# Exploring an antibody interface on a RelE/ParE family toxin

Our target is a type II toxin-antitoxin system RelE/ParE family toxin from Acidobacteriota.

Target sequence: MAYRVKISARAERDLMEIYEHIRAEESERAKNWYFGLGETILSLHNMPGRCPTAPENRKLRQLLYGNKPNVYRLIFRITRKSSHVDVLHIRHGARSQFRISDIK

Starting antibody Fv, with heavy (H:) and light (L:) chains each numbered sequentially: VH: EVQLVQSGAEVKKPGESLKISCKGSGYNPTYFWIGWVRQMPGKGLEWMGVINFYNSEIRYSPSFQGQVTISADKSISTAYLQWSSLKASDTAMYYCARIFSDLFKPKFRMNLDVWGKGTTVTVSS VL: QSVLTQPPSASGTPGQRVTISCSGSSSNIGGTPVYWYQQLPGTAPKLFIYRNNKRRSGVPDRFSGSKSGTSASLAISGLRSEDEADYYCAATDSSTGTGVFGTGTKVTVL

Predicted structure:
Amino acid sequence: MAYRVKISARAERDLMEIYEHIRAEESERAKNWYFGLGETILSLHNMPGRCPTAPENRKLRQLLYGNKPNVYRLIFRITRKSSHVDVLHIRHGARSQFRISDIK
Amino acid sequence: EVQLVQSGAEVKKPGESLKISCKGSGYNPTYFWIGWVRQMPGKGLEWMGVINFYNSEIRYSPSFQGQVTISADKSISTAYLQWSSLKASDTAMYYCARIFSDLFKPKFRMNLDVWGKGTTVTVSS
Amino acid sequence: QSVLTQPPSASGTPGQRVTISCSGSSSNIGGTPVYWYQQLPGTAPKLFIYRNNKRRSGVPDRFSGSKSGTSASLAISGLRSEDEADYYCAATDSSTGTGVFGTGTKVTVL
Repeated sequence: MAYRVKISARAERDLMEIYEHIRAEESERAKNWYFGLGETILSLHNMPGRCPTAPENRKLRQLLYGNKPNVYRLIFRITRKSSHVDVLHIRHGARSQFRISDIK
Repeated sequence: EVQLVQSGAEVKKPGESLKISCKGSGYNPTYFWIGWVRQMPGKGLEWMGVINFYNSEIRYSPSFQGQVTISADKSISTAYLQWSSLKASDTAMYYCARIFSDLFKPKFRMNLDVWGKGTTVTVSS
Repeated sequence: QSVLTQPPSASGTPGQRVTISCSGSSSNIGGTPVYWYQQLPGTAPKLFIYRNNKRRSGVPDRFSGSKSGTSASLAISGLRSEDEADYYCAATDSSTGTGVFGTGTKVTVL
């Protein structure tokens, strides 16, 4: 069963911040890395339940992308009844722990 | 090497059809828009429209909506600009340019980072 | 309909500072990032400034961009003969989701 992948307004802003932080405008390597992030998000179309639950909230899941020192956490929710995934946040792995105030 | 290769110069008569091409190489076209820009002789740059190579979304400048057709063949990384009936006022240089985009809700920004050399179109007589 | 207005020309002697204005509206410059292009005679345009004020790799530091409200500006300090070109600002129109170029400015080095 294929899942529809939806991106929240917060996750859209996170993507734009990452795009700007890595200065994707400047290099083909940065553009390719950013695209790989997009492909990783799209991979949630297929078996999103393969991903572990988030430590902060067991109803949320996480997926890692990248290599040290630029590892990002994709935080998402699965709604099995309607077969969709909501990507809620995309956070740098070196940041402090995910705060409950960051969900919504 | 990232490049956009445009088709050769065209000399046409009013009323003829034309399809010009822009082939990208050295990058994955899925992650980009290709935009078309007109420059009439001695004039400035005019944004005509763009096509997204992931979802096939097309956006036209209001000035060009209904005047041209933008299309693509993703299998050969090629965008097209097409007229069904050329006018003398279509005489211009036509550039294609590449724009990096997100896959999901692609935000369009005017970051045209790679340009073709242009295709001269002359419509006379 | 959307138009970014630039002066048709600007000039200076070598070493002078030249400033090019780009005037728009809240739906374009006021709401989206501004880009600047240099077009040397007989060539395709080149992206010089991205996201309002960032120089693309290889662009001399005498070029600087800025944005305030619905207007943007490109400054060339220490003008050189190789800077003689046409310069265009560009932005997206947020109301239509389409691109727009400025009217263009010919910079002449006297």

Every structure and every change in binding here is a computed prediction, and none has been confirmed by measurement.

## 1. H:R98Q + H:F100S

It would seem that H:R98Q + H:F100S leaves predicted affinity far lower than that of the parent, our best design so far. Both positions lie in CDR-H3. In the parent, H:Arg98 forms a salt bridge with the target's Glu28, while H:Phe100 rests against Tyr19, Lys31 and Tyr34. (Residues without a prefix always belong to the target.)

Glutamine gives up the charge, and serine gives up the ring. The variant has no reliable pose, so we cannot say which loss matters more. We keep the parent.

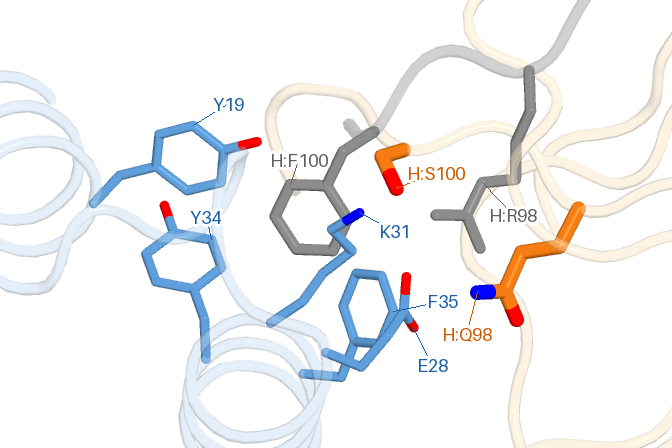
H:R98Q + H:F100S, with old side chains in gray, new ones in orange, and the target's Tyr19, Glu28, Lys31, Tyr34 and Phe35 in blue. Only one of the repeated predictions is pictured each time, with dashes for its possible hydrogen bonds; the discussion ignores those that don't recur across predictions.

## 2. H:K105F

Once H:K105F is adopted, the binder is predicted to hold the target more tightly. This CDR-H3 lysine lies against Glu12 and forms a salt bridge with it, whereas the phenylalanine only grazes that residue. Elsewhere, H:Tyr31 loses its hydrogen bond to Glu39 but meets Asn32, H:Tyr54 reaches Phe35, and H:Leu103 reaches Glu39.

Why should giving up a salt bridge help? An exposed ion pair competes with water and may be worth little, and the new packing elsewhere may outweigh it. This variant becomes the parent.

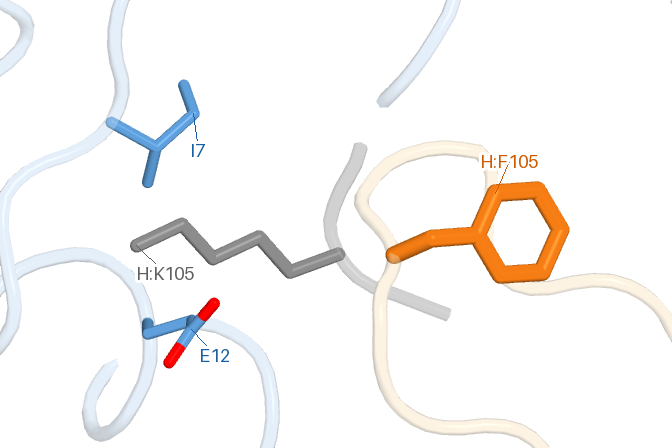
H:K105F, shown with the target's Ile7 and Glu12.

## 3. H:F100R + L:S57Q

There is reason to expect that H:F100R + L:S57Q makes binding much weaker. The parent's H:Phe100 sits among Tyr19, Lys31, Tyr34 and Phe35, and L:Ser57 in CDR-L2 makes a backbone hydrogen bond to Glu26.

Again we get no trustworthy pose. Arginine would bring a positive charge into a largely aromatic patch beside Lys31, which is a plausible problem, though we cannot separate it from the light-chain mutation. Both are dropped.

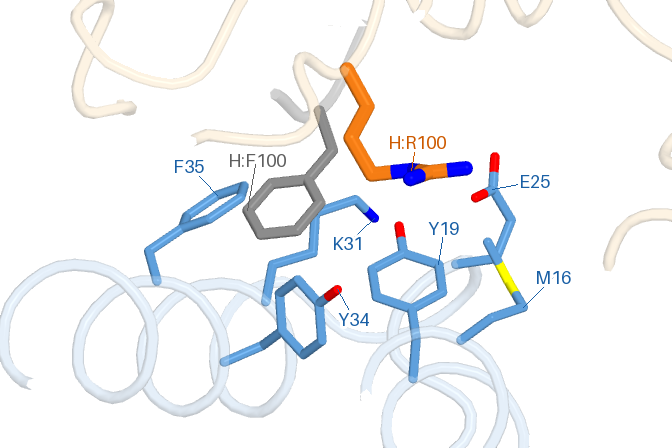
H:F100R, shown with target residues including Tyr19, Lys31, Tyr34 and Phe35.

## 4. H:F32H + H:D102F

The H:F32H + H:D102F variant shows sharply reduced binding in the prediction. In CDR-H1, H:Phe32 leans on Lys31, which the more polar histidine scarcely reaches. In CDR-H3, H:Asp102 only brushes Tyr34, while its replacement packs against Tyr34, Phe35 and Gly38. H:Leu103, next door, loses Glu39.

Notice that a well-packed new ring does not guarantee a better design. It may disturb the loop, or the lost support for Lys31 may dominate. The parent stays.

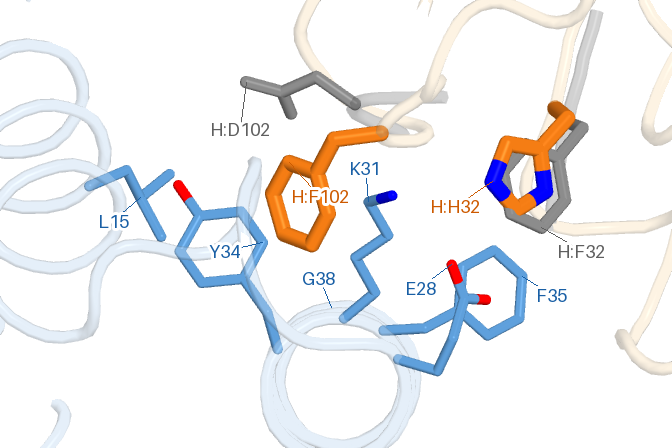
H:F32H + H:D102F, shown with target residues including Lys31, Tyr34, Phe35 and Gly38.

## 5. H:F104W

It would seem that H:F104W leaves predicted affinity about where it was. H:Phe104, in CDR-H3, occupies a hydrophobic patch made of Ile7, Leu15, Gly38, Ile41 and Leu42. Tryptophan keeps Ile7 and Leu15 but loses the rest.

Perhaps its larger surface makes up for a less complete fit. The extra bulk brings no advantage, so we stay with phenylalanine.

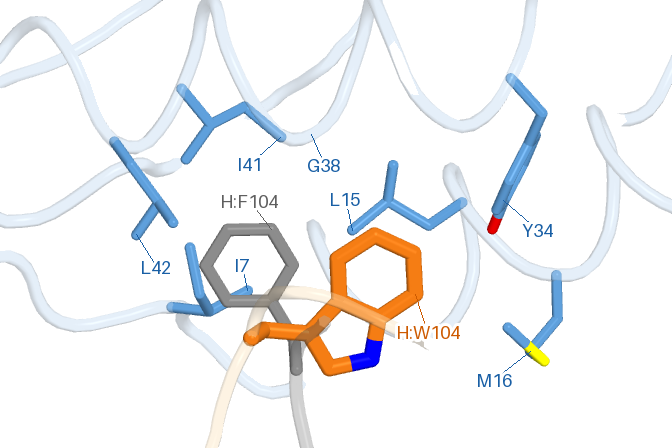
H:F104W, shown with target residues including Ile7, Leu15, Gly38, Ile41 and Leu42.

## 6. H:Y54T + H:F100Y

With H:Y54T + H:F100Y in place, the binder is expected to hold the target more loosely. H:Tyr54 in CDR-H2 touches Phe35, and the shorter threonine makes no lasting contact. Tyrosine at H:100 keeps Tyr19, Tyr34 and Phe35 but lets go of Lys31.

Around them, H:Tyr31 trades Asn32 for a hydrogen bond to Glu39, H:Phe32 gains Phe35, and H:Leu103 loses Phe35 and Glu39. Poorer packing around Phe35 could explain the result, but so could the added hydroxyl at H:100. We keep neither mutation.

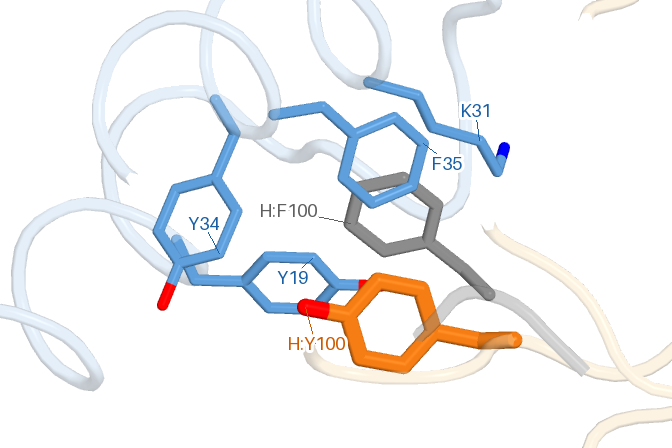
H:F100Y, shown with the target's Tyr19, Lys31, Tyr34 and Phe35.

## 7. L:S94K

There is reason to expect that L:S94K makes binding neither stronger nor weaker. This CDR-L3 position has no steady contact with the target as either serine or lysine. The target offers several glutamates, but the new charge appears too distant to use them. The parent is unchanged.

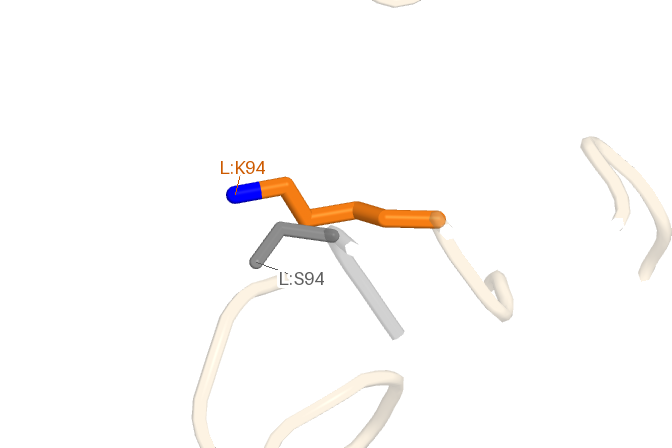
L:S94K, with no target residue close enough to be drawn.

## 8. H:D102N + H:R109T

The H:D102N + H:R109T variant shows essentially unchanged binding in the model. H:Asp102 loses its faint touch on Tyr34 when it becomes asparagine. H:Arg109, also in CDR-H3, lies along Met16 and Tyr19, and threonine holds on to neither. H:Thr30 picks up Phe35.

Either the arginine's packing contributes little, or the other changes offset its loss. We carry on with the same parent.

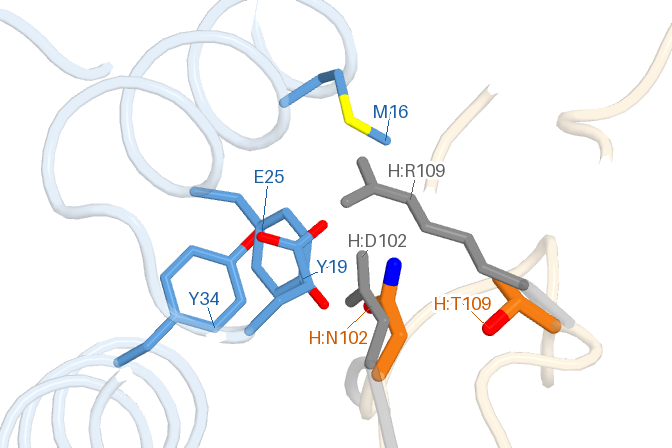
H:D102N + H:R109T, shown with the target's Met16, Tyr19, Glu25 and Tyr34.

## 9. H:D102E

It would seem that H:D102E leaves computed affinity much as it was. Glutamate keeps the negative charge and reaches one carbon farther, exchanging a glancing contact with Tyr34 for packing against Tyr19. Moving an acidic group from one tyrosine to another apparently earns little, and aspartate stays in the parent.

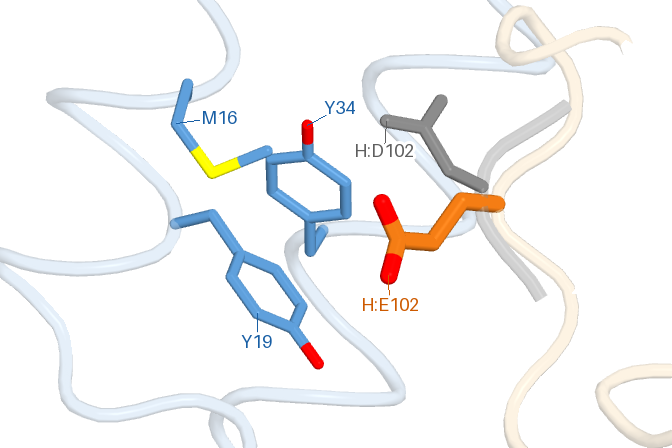
H:D102E, shown with the target's Met16, Tyr19 and Tyr34.

## 10. H:Y27S + H:L103Y

Once H:Y27S + H:L103Y is introduced, the binder is predicted to bind more loosely. H:Tyr27 in CDR-H1 only skims Glu28, and serine loses even that. H:Leu103 nestles against Phe35, Gly38, Glu39 and Leu42, but the tyrosine ends up on Met16, and the whole pose shifts.

H:Phe32 moves from Lys31 to Phe35 and H:Phe105 gains Leu42, while H:Tyr31 loses Asn32 and L:Tyr50 loses its hydrogen bond to Glu26. A reasonable guess is that tyrosine is too large for the leucine's place on the helix, although this pair does not isolate it. We retain the parent.

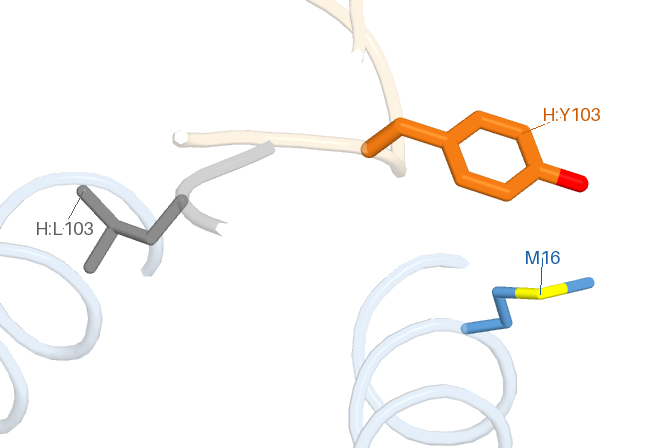
H:L103Y, shown with the target's Met16 and with the parent laid onto the new pose.

## 11. H:Y31D + H:D113N

There is reason to expect that H:Y31D + H:D113N weakens binding greatly. H:Tyr31 in CDR-H1 covers Asn32 and Phe35. H:Asp113 in CDR-H3 forms a salt bridge with Lys31, though it also sits near the like-charged Glu28.

Asparagine would ease that repulsion at the price of the salt bridge, while aspartate at H:31 would replace a ring with a charge not far from Glu39. No dependable pose emerges, so either could be responsible. Both mutations are set aside.

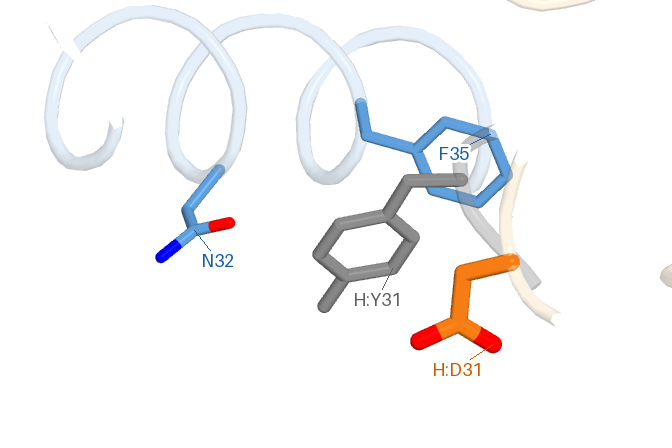
H:Y31D, shown with the target's Asn32 and Phe35 and with the variant laid onto the parent's pose.

## 12. H:Y31F + H:S101G

The H:Y31F + H:S101G variant shows reduced predicted binding. Without its hydroxyl, the ring at H:31 keeps Phe35 but trades Asn32 for Glu39. In CDR-H3, H:Ser101 just touches Phe35, whereas glycine just touches Tyr19.

H:Phe100 gains Ala24 and L:Arg51 gains Tyr19, but H:Leu103 loses Glu39, and both L:Tyr50 packing and the L:Ser57 backbone hydrogen bond are lost at Glu26. Glycine may loosen the loop enough to account for such scattered changes, though the missing hydroxyl could also matter. The parent stands.

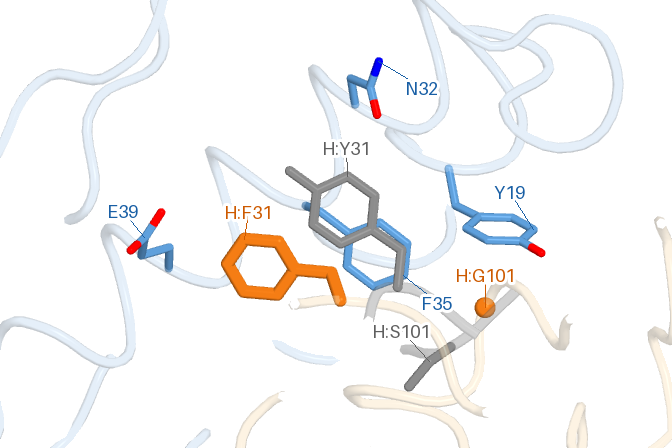
H:Y31F + H:S101G, shown with the target's Tyr19, Asn32, Phe35 and Glu39.

## 13. H:S101N + H:M110L

It would seem that H:S101N + H:M110L leaves predicted affinity higher. Asparagine at H:101 turns the serine's slight contact with Phe35 into real packing, plausibly because it reaches farther and its flat amide suits a ring. H:110, farther along CDR-H3, has no steady target contact as methionine or leucine.

Meanwhile, H:Asn111 meets Glu25 and L:Tyr50 forms a hydrogen bond with Arg23. The leucine could be helping by shaping the loop, so the credit belongs to the pair, and both enter the parent.

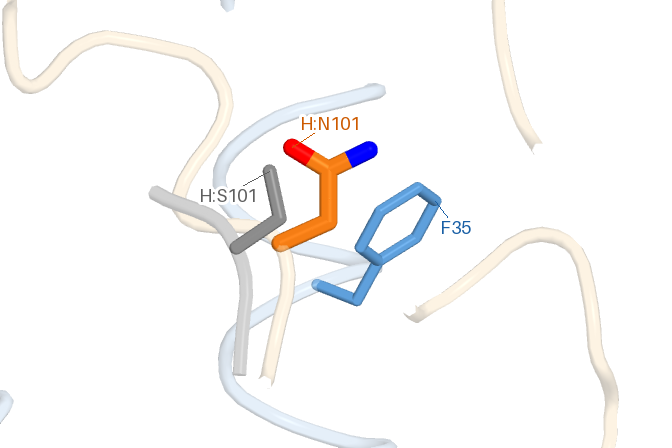
H:S101N, shown with the target's Phe35.

## 14. H:D102N + H:K107D

Once H:D102N + H:K107D is adopted, the binder is expected to grip the target more tightly. In this parent H:Asp102 packs against Tyr34, and asparagine does the same without the charge. Neither lysine nor aspartate at H:107, also in CDR-H3, holds a target contact.

The changes appear elsewhere. H:Tyr54 forms a hydrogen bond with Glu39, H:Phe105 settles on Glu12, and H:Phe108 reaches Met16. In exchange, H:Arg109 leaves Tyr19, and the recently gained contacts with Glu25 and Arg23 disappear. The pair may favor a loop shape that presents its rings better. Recall that H:D102N brought no gain alongside H:R109T, so we cannot credit it alone. This is our new parent.

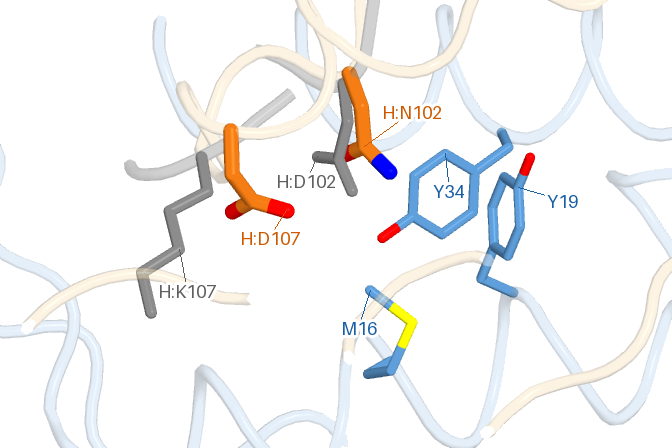
H:D102N + H:K107D, shown with the target's Met16, Tyr19 and Tyr34.

## 15. H:F105S

There is reason to expect that H:F105S makes binding weaker. By now H:Phe105 spans Glu12, Leu15 and Met16, while serine manages only a light touch on Met16. Neighboring H:Phe104 also loses Leu15, although H:Leu103 regains Glu39.

Because this is a single mutation, we can reasonably infer that the position benefits from a large nonpolar side chain, which covers the helix and may support its neighbor. Phenylalanine stays.

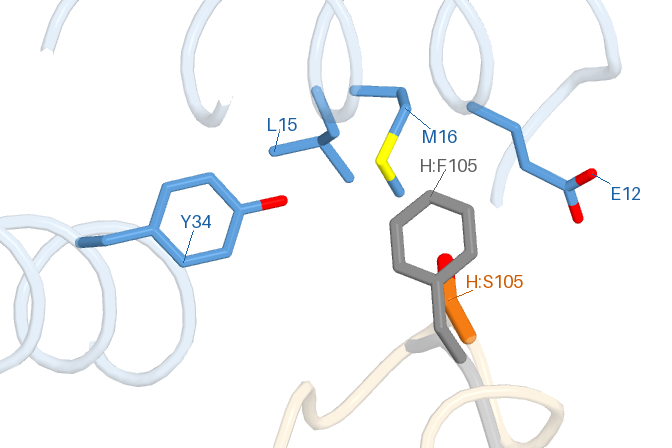
H:F105S, shown with the target's Glu12, Leu15, Met16 and Tyr34.

## 16. H:Y54R + H:F108L

The H:Y54R + H:F108L variant shows reduced binding in the prediction. H:Tyr54 packs against Phe35 and Glu39 and hydrogen bonds to the latter. Arginine keeps Phe35 and forms a salt bridge with Glu39. In CDR-H3, H:Phe108 covers Met16 and Tyr19, whereas leucine hardly reaches Met16.

H:Leu103 gains Glu39 and H:Asn111 gains a hydrogen bond to Tyr19. Even with the new salt bridge, these apparently fail to repay the loss of the rings, though we cannot say which ring matters more. We keep the parent.

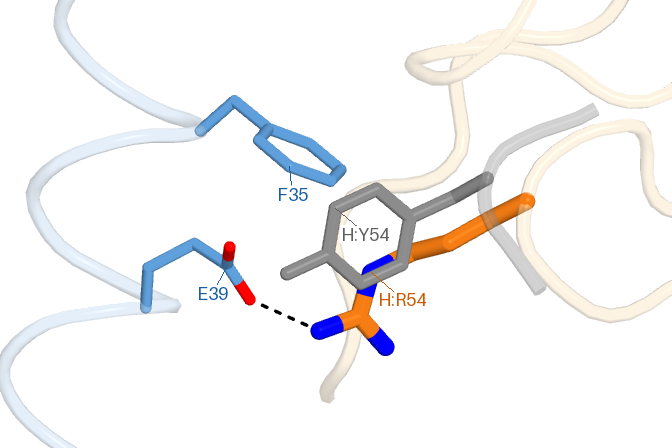
H:Y54R, shown with the target's Phe35 and Glu39.

## What this target wants from a binder

Our best design is variant 14, carrying H:S101N + H:D102N + H:K105F + H:K107D + H:M110L. It is predicted to bind far better than the starting antibody, with a confidently modelled interface.

Final sequence: VH: EVQLVQSGAEVKKPGESLKISCKGSGYNPTYFWIGWVRQMPGKGLEWMGVINFYNSEIRYSPSFQGQVTISADKSISTAYLQWSSLKASDTAMYYCARIFNNLFFPDFRLNLDVWGKGTTVTVSS VL: QSVLTQPPSASGTPGQRVTISCSGSSSNIGGTPVYWYQQLPGTAPKLFIYRNNKRRSGVPDRFSGSKSGTSASLAISGLRSEDEADYYCAATDSSTGTGVFGTGTKVTVL

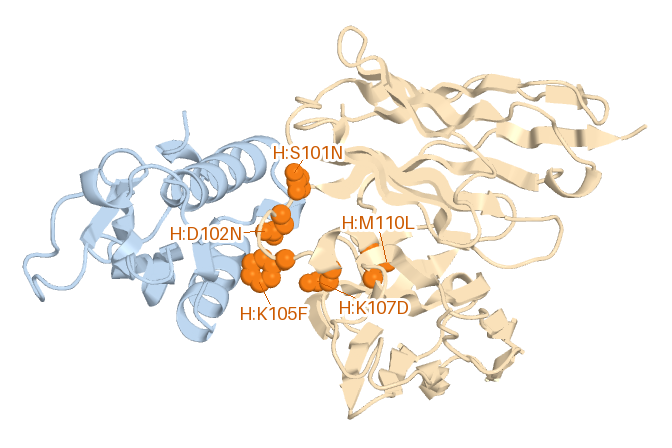
The whole final complex, with the target in pale blue, the binder in pale orange, and side chains that differ from the start as orange spheres.

The predictions favor a CDR-H3 that lays nonpolar side chains across the target's helices. H:Phe100 sits among Tyr19, Lys31, Tyr34 and Phe35, and H:Leu103 lies over Phe35 and Gly38. H:Phe104 fills the patch around Ile7, Leu15, Ile41 and Leu42, where tryptophan is tolerated without benefit. H:Phe105 and H:Phe108 extend the cover over Met16, and the ring at H:105 has the most direct support, outperforming both lysine and serine.

Around this core, the models favor aromatic residues at H:31, H:32 and H:54, facing Lys31, Asn32, Phe35 and Glu39. They also favor neutral amides at H:101 and H:102, although these arrived together with H:Leu110 and H:Asp107, which lack steady target contacts. At the rim, H:Arg98 pairs with Glu28, H:Asp113 with Lys31, L:Lys54 with Glu20 and L:Arg56 with Glu25. None of those salt bridges is tested alone.

What should we avoid? The predictions argue against trading the interface rings for small or charged side chains, and they suggest caution over enlarging H:103, putting glycine at H:101, or neutralizing H:98 or H:113, with the caveat that most of this evidence comes from paired mutations. Above all, they favor keeping the nonpolar surface well covered, even at the cost of an exposed salt bridge.